User: The target is a nuclease from Saccharibacter floricola, possibly one domain of it: MQNKPHPLTIIARKYNITMTPHELETILTEIGLSNSALARHVNRSEGNVRQWRKGVSKIPDDVAEWLREYHYFFQKNPPPQRKG

The starting antibody Fv is: VH: DVQLQESGPSLVKPSQTLSLTCSVTGDSVRSGDWSWIRKFPGNRLEYMGFVDDDGEKDYNPSLKSRISITRDTSKNQYYLDLNSVTTEDTATYYCANQKHDYWGQGTLVTVSA VL: DIVLTQSPATLSVTPGNSVSLSCRASQSVDSNLHWYQQKSHESPRLLIKYASELLSGIPSRFSGSGSGTDFTLSINSVETEDFGMYFCQQPYTDIFTFGGGTKLEIK

Computed backbone of the complex, before any changes:
């Protein structure tokens, strides 16, 4: 089964839109992904992740693409809710 | 608005510790990320490391056993300590924010017997 | 570590002519490449961030291009105040590295 790309990923590819620290922060907050967890997923250091979040350096294009796809999947398939 | 100023000795003897202070105005040391860079004779620049707003540090591996970067948020200053210096540590030392759009004017430190 | 190789080491130019300075990275840094100018007895001055973003207050005769491993700083119609050292720097990895510099001098 083939997954469709996230609409933001399609737009980002078409218009070459670099992920901002604000977008990164929003995604990480919404999916609950820690600096250490992101670093492990993309085989980078936690130091890199902190630098991306602070705007000291730009997040790599391949990591940004992966995060947009992961975020889109998360939004369409929210975790099971336990009593709220 | 943000201004950085290095201070400390201009001459240090081999085997001693090089200690420099960066005084920051126009921003809070507590809320920023602050780095040290040095320029050797011959114009080679070396990033030394930084301390972040959480007080966490990250150092150039080439200096890891000798370097310490600390801060004093009550004085709005941050510091470089470089242990066991040799003449090869002779350089102009700059403090700068981690984005490197604000630099101090630099201070030449000579390591000589 | 990412090695940045700048060429040429020295570039002699007559004011009014245009020049290009090269920075080559040992591995891709995407657009994470900054350019600095440093004149004698001054601190480095950030000119261009992220390969092509000109900082406020920098003359429009400066421009940057490139991505991945090959980057160029261009100065259109060099002026006398432009002579000095030019460094590239990558913030792509934890430990930033600088190129060896290009000296721009009067011919």
């Amino acid at each position: 089964m083939q997954n469709k790309p996230h609409p933001l990923t399609i737009i980002a590819r078409k218009y070459n839109i670099t992920m901002t620290p604000h977008e990164l922060e929003t995604i990480l907050t919404e999916i609950g992904l820690s600096n250490s967890a992101l670093a492990r997923h993309v085989n980078r250091s936690e130091g890199n992740v902190r630098q991306w979040r602070k705007g000291v350096s730009k997040i790599p294009d391949d990591v940004a693409e992966w995060l947009r796809e992961y975020h889109y999947f998360f939004q369409k398939n929210p975790p099971p809710q336990r009593k709220g | 608005d943000v201004q950085l100023q290095e201070s400390g000795p201009s001459l240090v003897k081999p085997s001693q510790t090089l200690s420099l202070t960066c005084s920051v105005t126009g921003d809070s040391v507590r809320s920023g990320d602050w780095s040290w860079i040095r320029k050797f004779p011959g114009n080679r620049l070396e990033y030394m490391g930084f301390v972040d707003d959480d007080g966490e540090k990250d150092y150039n591996p080439s200096l890891k056993s000798r370097i310490s970067i600390t801060r004093d948020t009550s004085k709005n200053q941050y510091y470089l300590d470089l242990n066991s210096v040799t003449t090869e540590d002779t350089a102009t030392y700059y403090c700068a924010n981690q984005k490197h759009d604000y630099w101090g004017q630099g201070t030449l430190v000579t390591v000589s017997a | 570590d990412i090695v940045l190789t700048q060429s040429p080491a020295t570039l002699s130019v007559t004011p009014g002519n245009s020049v290009s300075l090269s920075c080559r990275a040992s591995q891709s840094v995407d657009s994470n490449l900054h350019w600095y100018q440093q004149k004698s007895h001054e601190s480095p001055r950030l000119l261009i961030k992220y390969a092509s973003e000109l900082l406020s207050g920098i003359p429009s005769r400066f421009s940057g291009s490139g991505s991945g491993t090959d980057f160029t700083l261009s100065i259109n119609s060099v002026e006398t105040e432009d002579f000095g050292m030019y460094f590239c720097q990558q913030p792509y990895t934890d430990i930033f590295t600088f190129g060896g510099g290009t000296k721009l001098e009067i011919k």

Where do they meet?

Advisor: At a stretch of helices and loops between target R44 and D61, where the basic R44, R50, K54 and K58 accompany the hydrophobic V56. Binder residues carry VH or VL, target residues have no prefix, and numbering is sequential along each chain. Every verdict on binding comes from a predicted interface, so structures and outcomes alike are computed rather than measured. Each variant is built on and compared with the best design so far, the reference.

User: VH E56, in CDR-H2, only grazes R50. Tell me whether VH E56→Y affects binding.

Advisor: It seems to: predicted binding improves greatly, and this becomes the reference. The tyrosine lies against E46, G47 and R50 and hydrogen-bonds to the G47 backbone. Nearby, VH D54 gains a salt bridge to R50, while VH D52 loses one to K54. The ring probably covers helix surface that glutamate leaves bare.

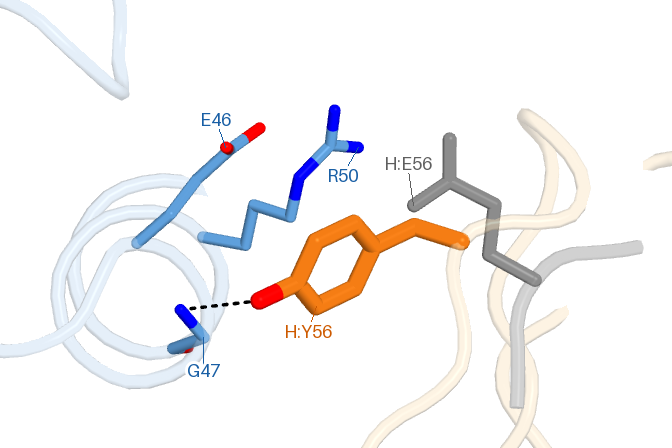
VH E56→Y is shown with the old side chain gray, the new one orange, and target E46, G47 and R50 blue. In every panel, a dashed line is a polar contact in that particular model; a bond that most other predictions lack is treated as absent in the text.

User: VH Y56 holds that helix, VH D58 skims S45 and G47, and VL Y50 hydrogen-bonds to the G55 and V56 backbones. Is it correct that VH Y56→L + VH D58→Y + VL Y50→E outperforms the reference?

Advisor: No, it is predicted to underperform badly, with no reliable placement on the target. Removing two hydrogen-bonding tyrosines is a plausible cause.

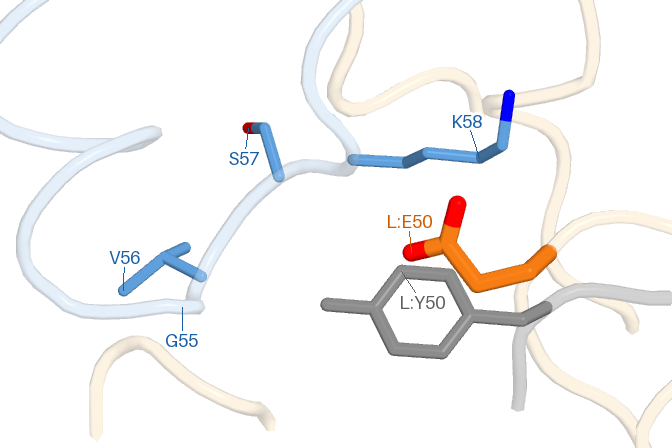
VL Y50→E is shown beside target G55, V56, S57 and K58.

User: VH D53 pairs with K54, and VH D54 with R50. How would you describe the impact of VH D53→N + VH D54→N + VH Y56→N?

Advisor: Strongly negative, by prediction. VH N53 hydrogen-bonds to K54, but VH N54 finds no steady partner and VH N56 hardly reaches R50. Neutral amides probably replace neither the charges nor the ring.

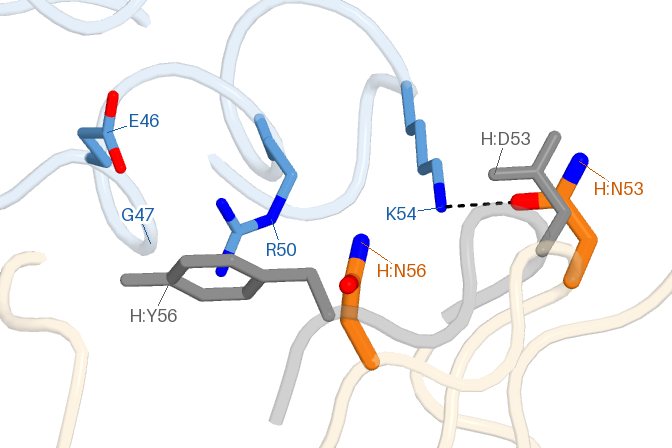
VH Y56→N + VH D53→N appear with target E46, G47, R50 and K54.

User: VH Q98, in CDR-H3, rests on V56. Is VH D53→H + VH D54→N + VH Q98→Y worth synthesizing for tighter binding?

Advisor: No, it is expected to bind far worse, and no dependable pose emerges. The acids facing K54 and R50 are gone again, though the bulkier tyrosine may also contribute.

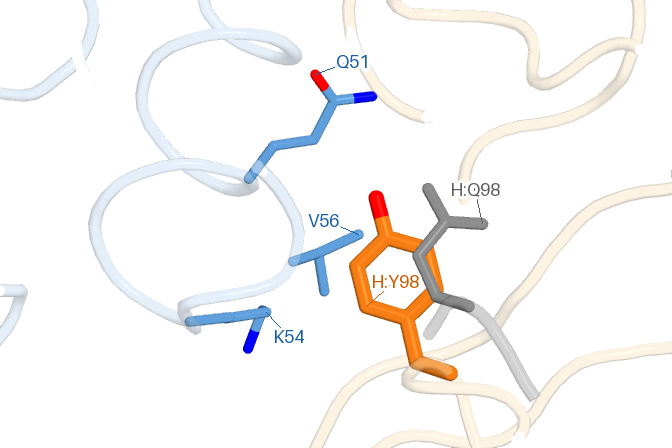
VH Q98→Y is drawn with target Q51, K54 and V56.

User: VL S31 brushes K58, VL Y92 contacts R44, N48 and P60, and VL F96 sits against Q51 and V56. Would VL S31→W + VL Y92→I + VL F96→H raise or lower binding relative to the reference?

Advisor: Lower it sharply, the prediction says. VL W31 reaches K58 and D61, but VL I92 gives up R44 and P60, and VL H96 scarcely meets Q51 or V56. Both VH salt bridges to R50 also disappear. The CDR-L3 losses may unsettle the wider interface, but no single mutation can be blamed.

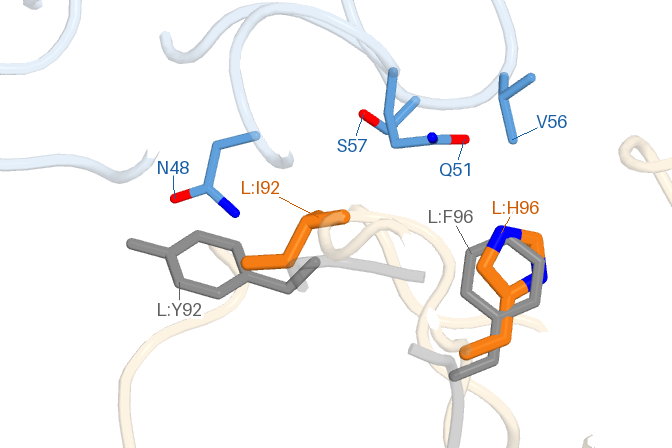
VL Y92→I + VL F96→H appear near target N48, Q51, V56 and S57, with the old binder laid onto the new pose.

User: VL N32, in CDR-L1, touches K58 and hydrogen-bonds to its backbone. Is VL N32→W predicted to bind more strongly?

Advisor: No, it is predicted to bind more weakly. Tryptophan keeps that bond and adds contact with I59 and P60, but the backbone hydrogen bonds from VL D30 to D61 and VL Y50 to G55 vanish. Its bulk may displace its neighbours.

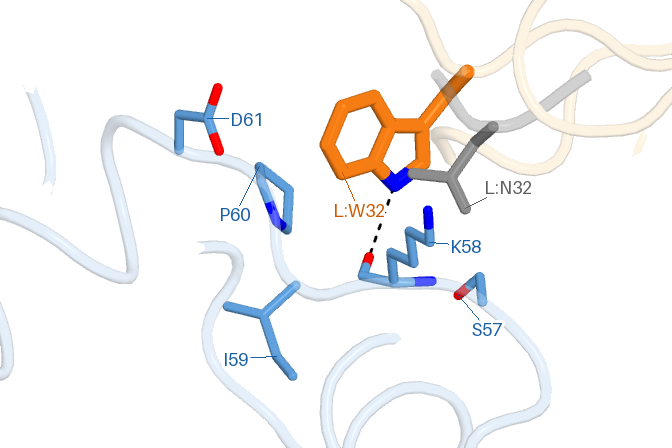
VL N32→W is shown with target S57 through D61.

User: VH F50 lightly touches G47 and Q51, on the helix that VH Y56 covers. Tell me whether VH F50→S + VH Y56→R affects binding.

Advisor: It seems to: computed binding weakens greatly, without a trustworthy pose. Two aromatic rings are lost, and the arginine may be repelled by R50.

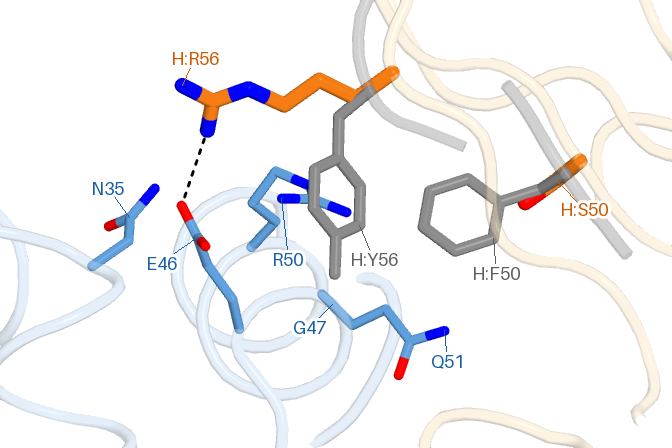
VH Y56→R + VH F50→S appear with target E46, G47, R50 and Q51.

User: VL S31 has only marginal contact with K58, as does VL T93 with N48 and Q51. Is it correct that VL S31→W + VL T93→L beats the reference?

Advisor: No, it is predicted to fall far short. Its placement is uncertain, so contacts cannot explain why. Both variants containing VL W31 fare poorly, but neither isolates it.

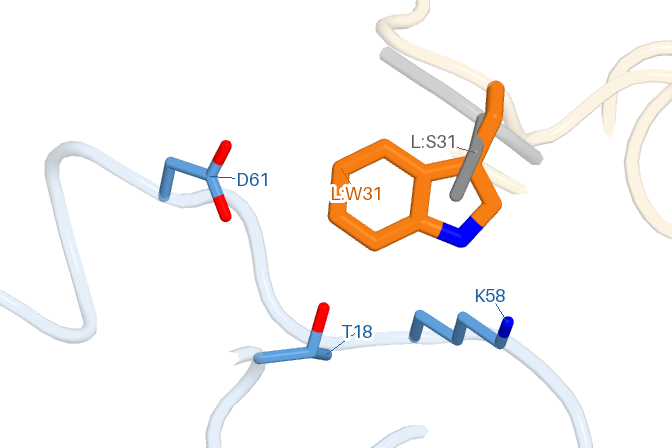
VL S31→W is drawn with target T18, K58 and D61.

User: VL D94 hydrogen-bonds to S45 and contacts G47, N48 and Q51, while VH Y56 covers the helix and VH Q98 meets V56. How would you describe the impact of VH Y56→E + VH Q98→R + VL D94→P?

Advisor: Very negative in the prediction, which settles on no clear pose. Undoing the beneficial tyrosine probably hurts, and proline may also distort CDR-L3.

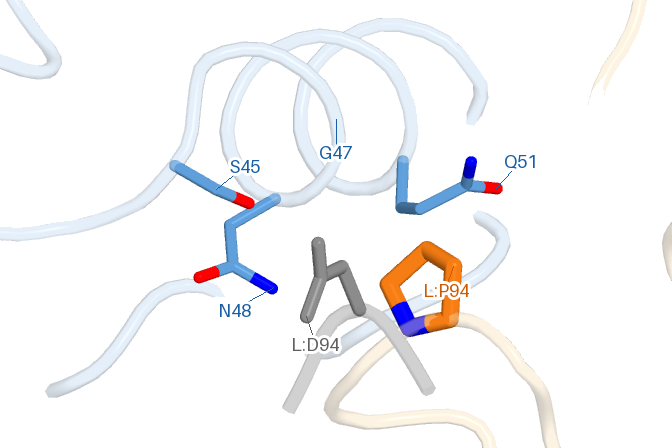
VL D94→P is shown beside target S45, G47, N48 and Q51.

User: VH K99 leans on V56, and VL T93 and VL D94 face N48 and Q51. Is VH K99→L + VL T93→D + VL D94→V worth synthesizing for tighter binding?

Advisor: Likely yes: predicted binding improves, and all three mutations enter the reference. VH L99 stays on V56, and VL D93 remains peripheral. VL V94 loses the S45 hydrogen bond but nestles against S45, G47 and N48, its backbone still bonded to Q51. Elsewhere, VH F50 gains Q51 and VL N32 releases K58. Leucine may suit the nonpolar V56, and the relocated acid preserves the loop's charge near a basic site, but the credit cannot be divided.

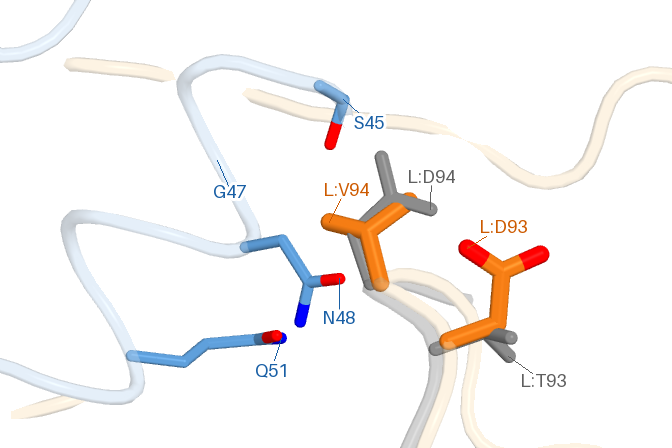
VL D94→V + VL T93→D appear with target S45, G47, N48 and Q51.

User: VH F50 now presses on Q51, and VH D54 pairs with R50. Would VH F50→M + VH D54→T be expected to raise or lower binding?

Advisor: The expectation is much lower binding. VH M50 merely grazes R50, and VH T54 has no lasting contact. Losing ring packing and a salt bridge together is the likely cost.

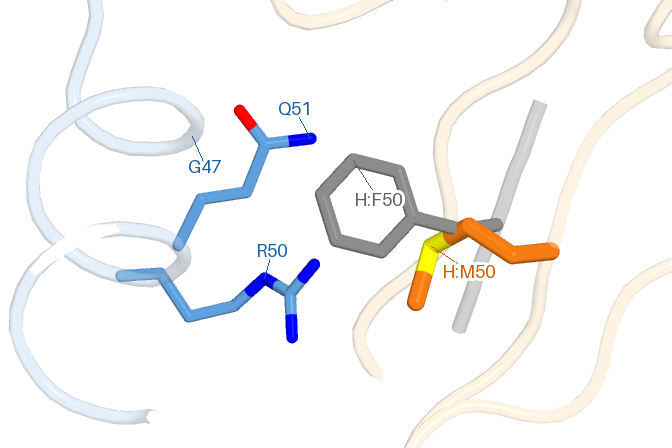
VH F50→M is drawn with target G47, R50 and Q51.

User: VL Y92 hydrogen-bonds to R44 and lies against R44 and P60, while VH Y56 still covers G47. Is VH Y56→D + VL Y92→E predicted to bind more strongly?

Advisor: No, its modelled binding is far weaker. VL E92 forms a salt bridge with R44, but VH D56 holds nothing steadily. One new charge pair apparently cannot repay the loss of two rings.

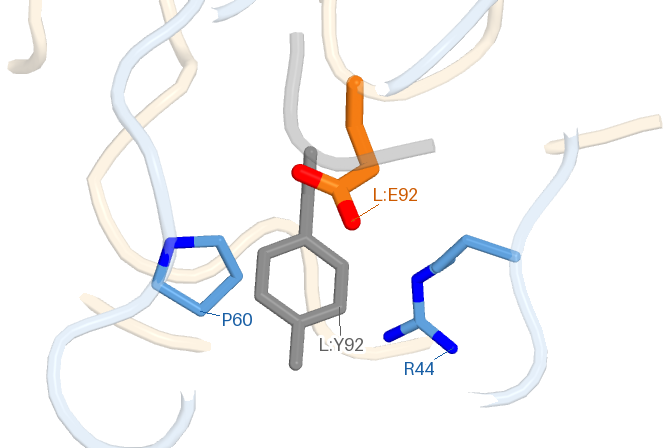
VL Y92→E is shown beside target R44 and P60.

User: VL D93 only skims N48 and Q51. Tell me whether VL D93→Q affects binding.

Advisor: It seems to: predicted binding drops steeply. Glutamine is just as peripheral, brushing R44 and N48, yet VL V94 loses its S45 contact and Q51 hydrogen bond, and VL F96 leaves V56. Aspartate may support the loop's shape or attract the basic target from a distance.

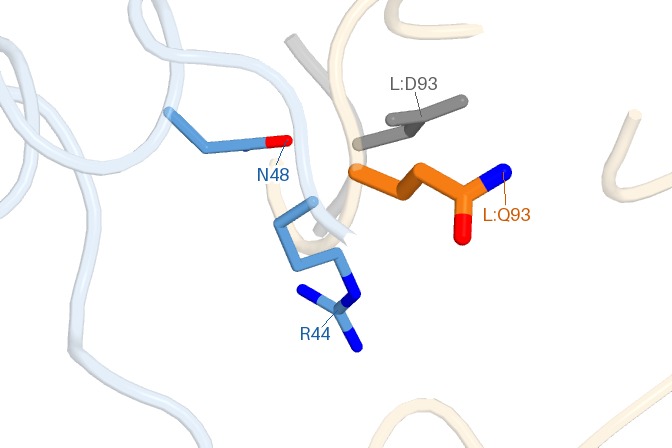
VL D93→Q appears with target R44 and N48.

User: VH L99 meets V56, VL Y92 holds R44 and P60, and VL V94 fits against S45, G47 and N48. Is it correct that VH L99→I + VL Y92→V + VL V94→W outperforms the reference?

Advisor: No, it is computed to do much worse, with no credible pose. Valine probably cannot span the tyrosine's contacts, and tryptophan may crowd the helix.

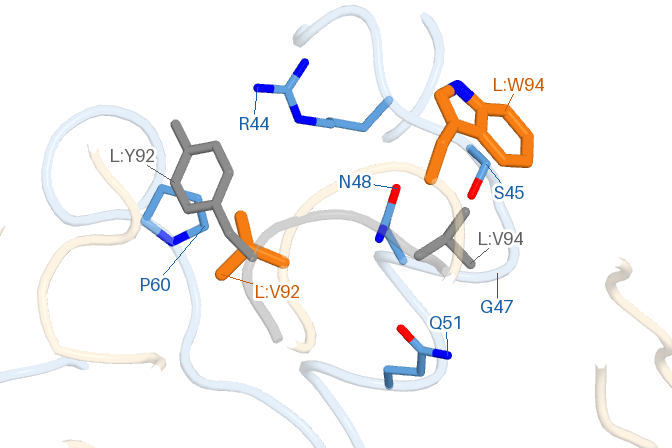
VL V94→W + VL Y92→V are drawn with target R44, S45, G47, N48, Q51 and P60.

User: VL F96 lies against Q51, V56 and S57. How would you describe the impact of VL F96→L?

Advisor: Markedly negative, as modelled. Leucine retains only a faint touch on Q51, and VH F50 loses its hold there too. This position seems to need a ring's reach or flat shape more than hydrophobicity alone.

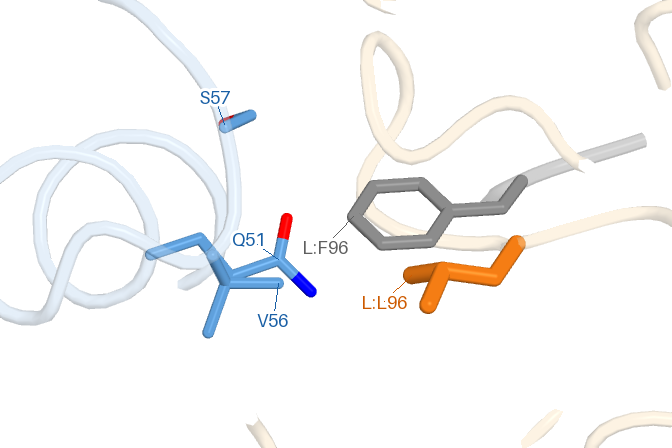
VL F96→L is shown with target Q51, V56 and S57.

User: VH Y56 still contacts E46, G47 and R50. Is VH Y56→K worth synthesizing for tighter binding?

Advisor: No, it is predicted to bind far worse. Lysine touches R50, bringing like charges together, and gives up E46 and the G47 hydrogen bond. Repulsion probably compounds the loss of the ring.

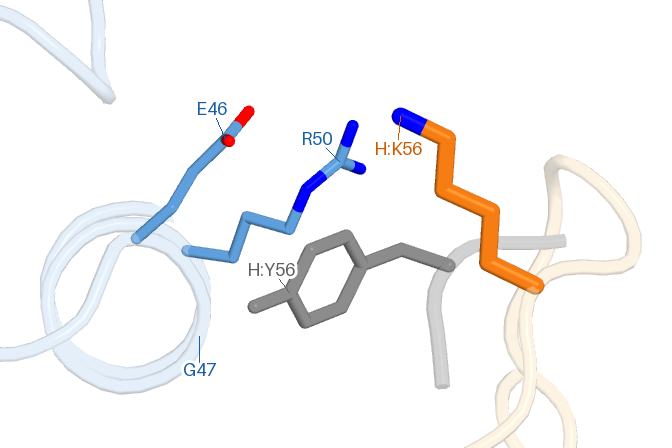
VH Y56→K appears beside target E46, G47 and R50.

User: VH D58 hardly reaches S45 and G47, while VL F96 contacts Q51, V56 and S57. Would VH D58→E + VL F96→H raise or lower binding relative to the reference?

Advisor: Raise it, by prediction, and both mutations are kept. VH E58 hydrogen-bonds to S45 and the G47 backbone, probably thanks to its extra methylene. VL H96 keeps a ring and hydrogen-bonds to Q51. That bond is absent when the same histidine accompanies VL S31→W + VL Y92→I, so its value may depend on context, and neither mutation here is tested alone.

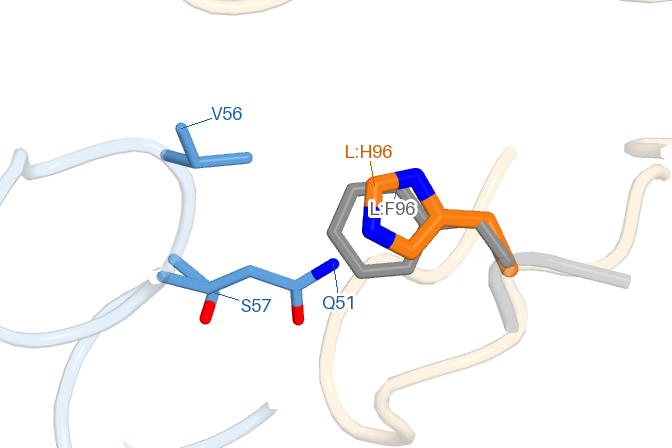
VL F96→H is drawn with target Q51, V56 and S57.

User: Which design is best overall?

Advisor: The one carrying VH E56→Y + VH D58→E + VH K99→L + VL T93→D + VL D94→V + VL F96→H. Its interface is confidently modelled, and its predicted binding is far better than the starting design's.

Its sequence is: VH: DVQLQESGPSLVKPSQTLSLTCSVTGDSVRSGDWSWIRKFPGNRLEYMGFVDDDGYKEYNPSLKSRISITRDTSKNQYYLDLNSVTTEDTATYYCANQLHDYWGQGTLVTVSA VL: DIVLTQSPATLSVTPGNSVSLSCRASQSVDSNLHWYQQKSHESPRLLIKYASELLSGIPSRFSGSGSGTDFTLSINSVETEDFGMYFCQQPYDVIHTFGGGTKLEIK

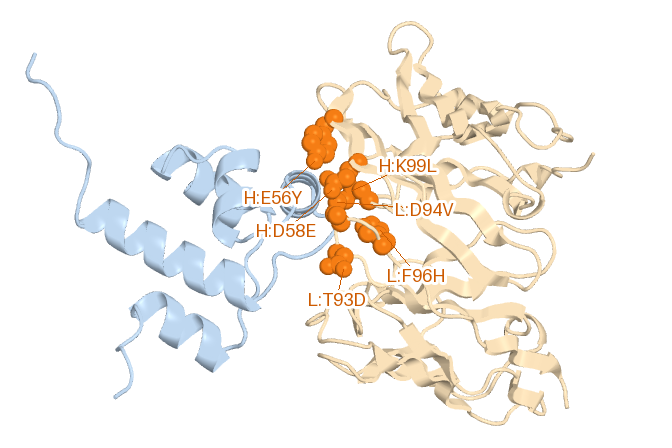
The whole final complex shows the target pale blue, the binder pale orange, and side chains that differ from the start as orange spheres.

User: What does this target want from a binder?

Advisor: The predictions most clearly favor tyrosine at VH 56, covering E46, G47 and R50. Around it, they favor acids at VH 52 and VH 53 for R50 and K54, phenylalanine at VH 50, and glutamate at VH 58 to reach S45. Leucine at VH 99 and valine at VL 94 supply nonpolar packing, though their support comes from combined mutations.

In VL, they also favor tyrosines at 50 and 92, against the G55–K58 loop and R44 and P60 respectively, compact asparagine at 32, aspartate at 93, and a ring facing Q51 at 96.

They disfavor charged residues at VH 56, tryptophan at VL 32, glutamine at VL 93 and leucine at VL 96, along with combinations that strip away interface tyrosines or neutralize the CDR-H2 acids.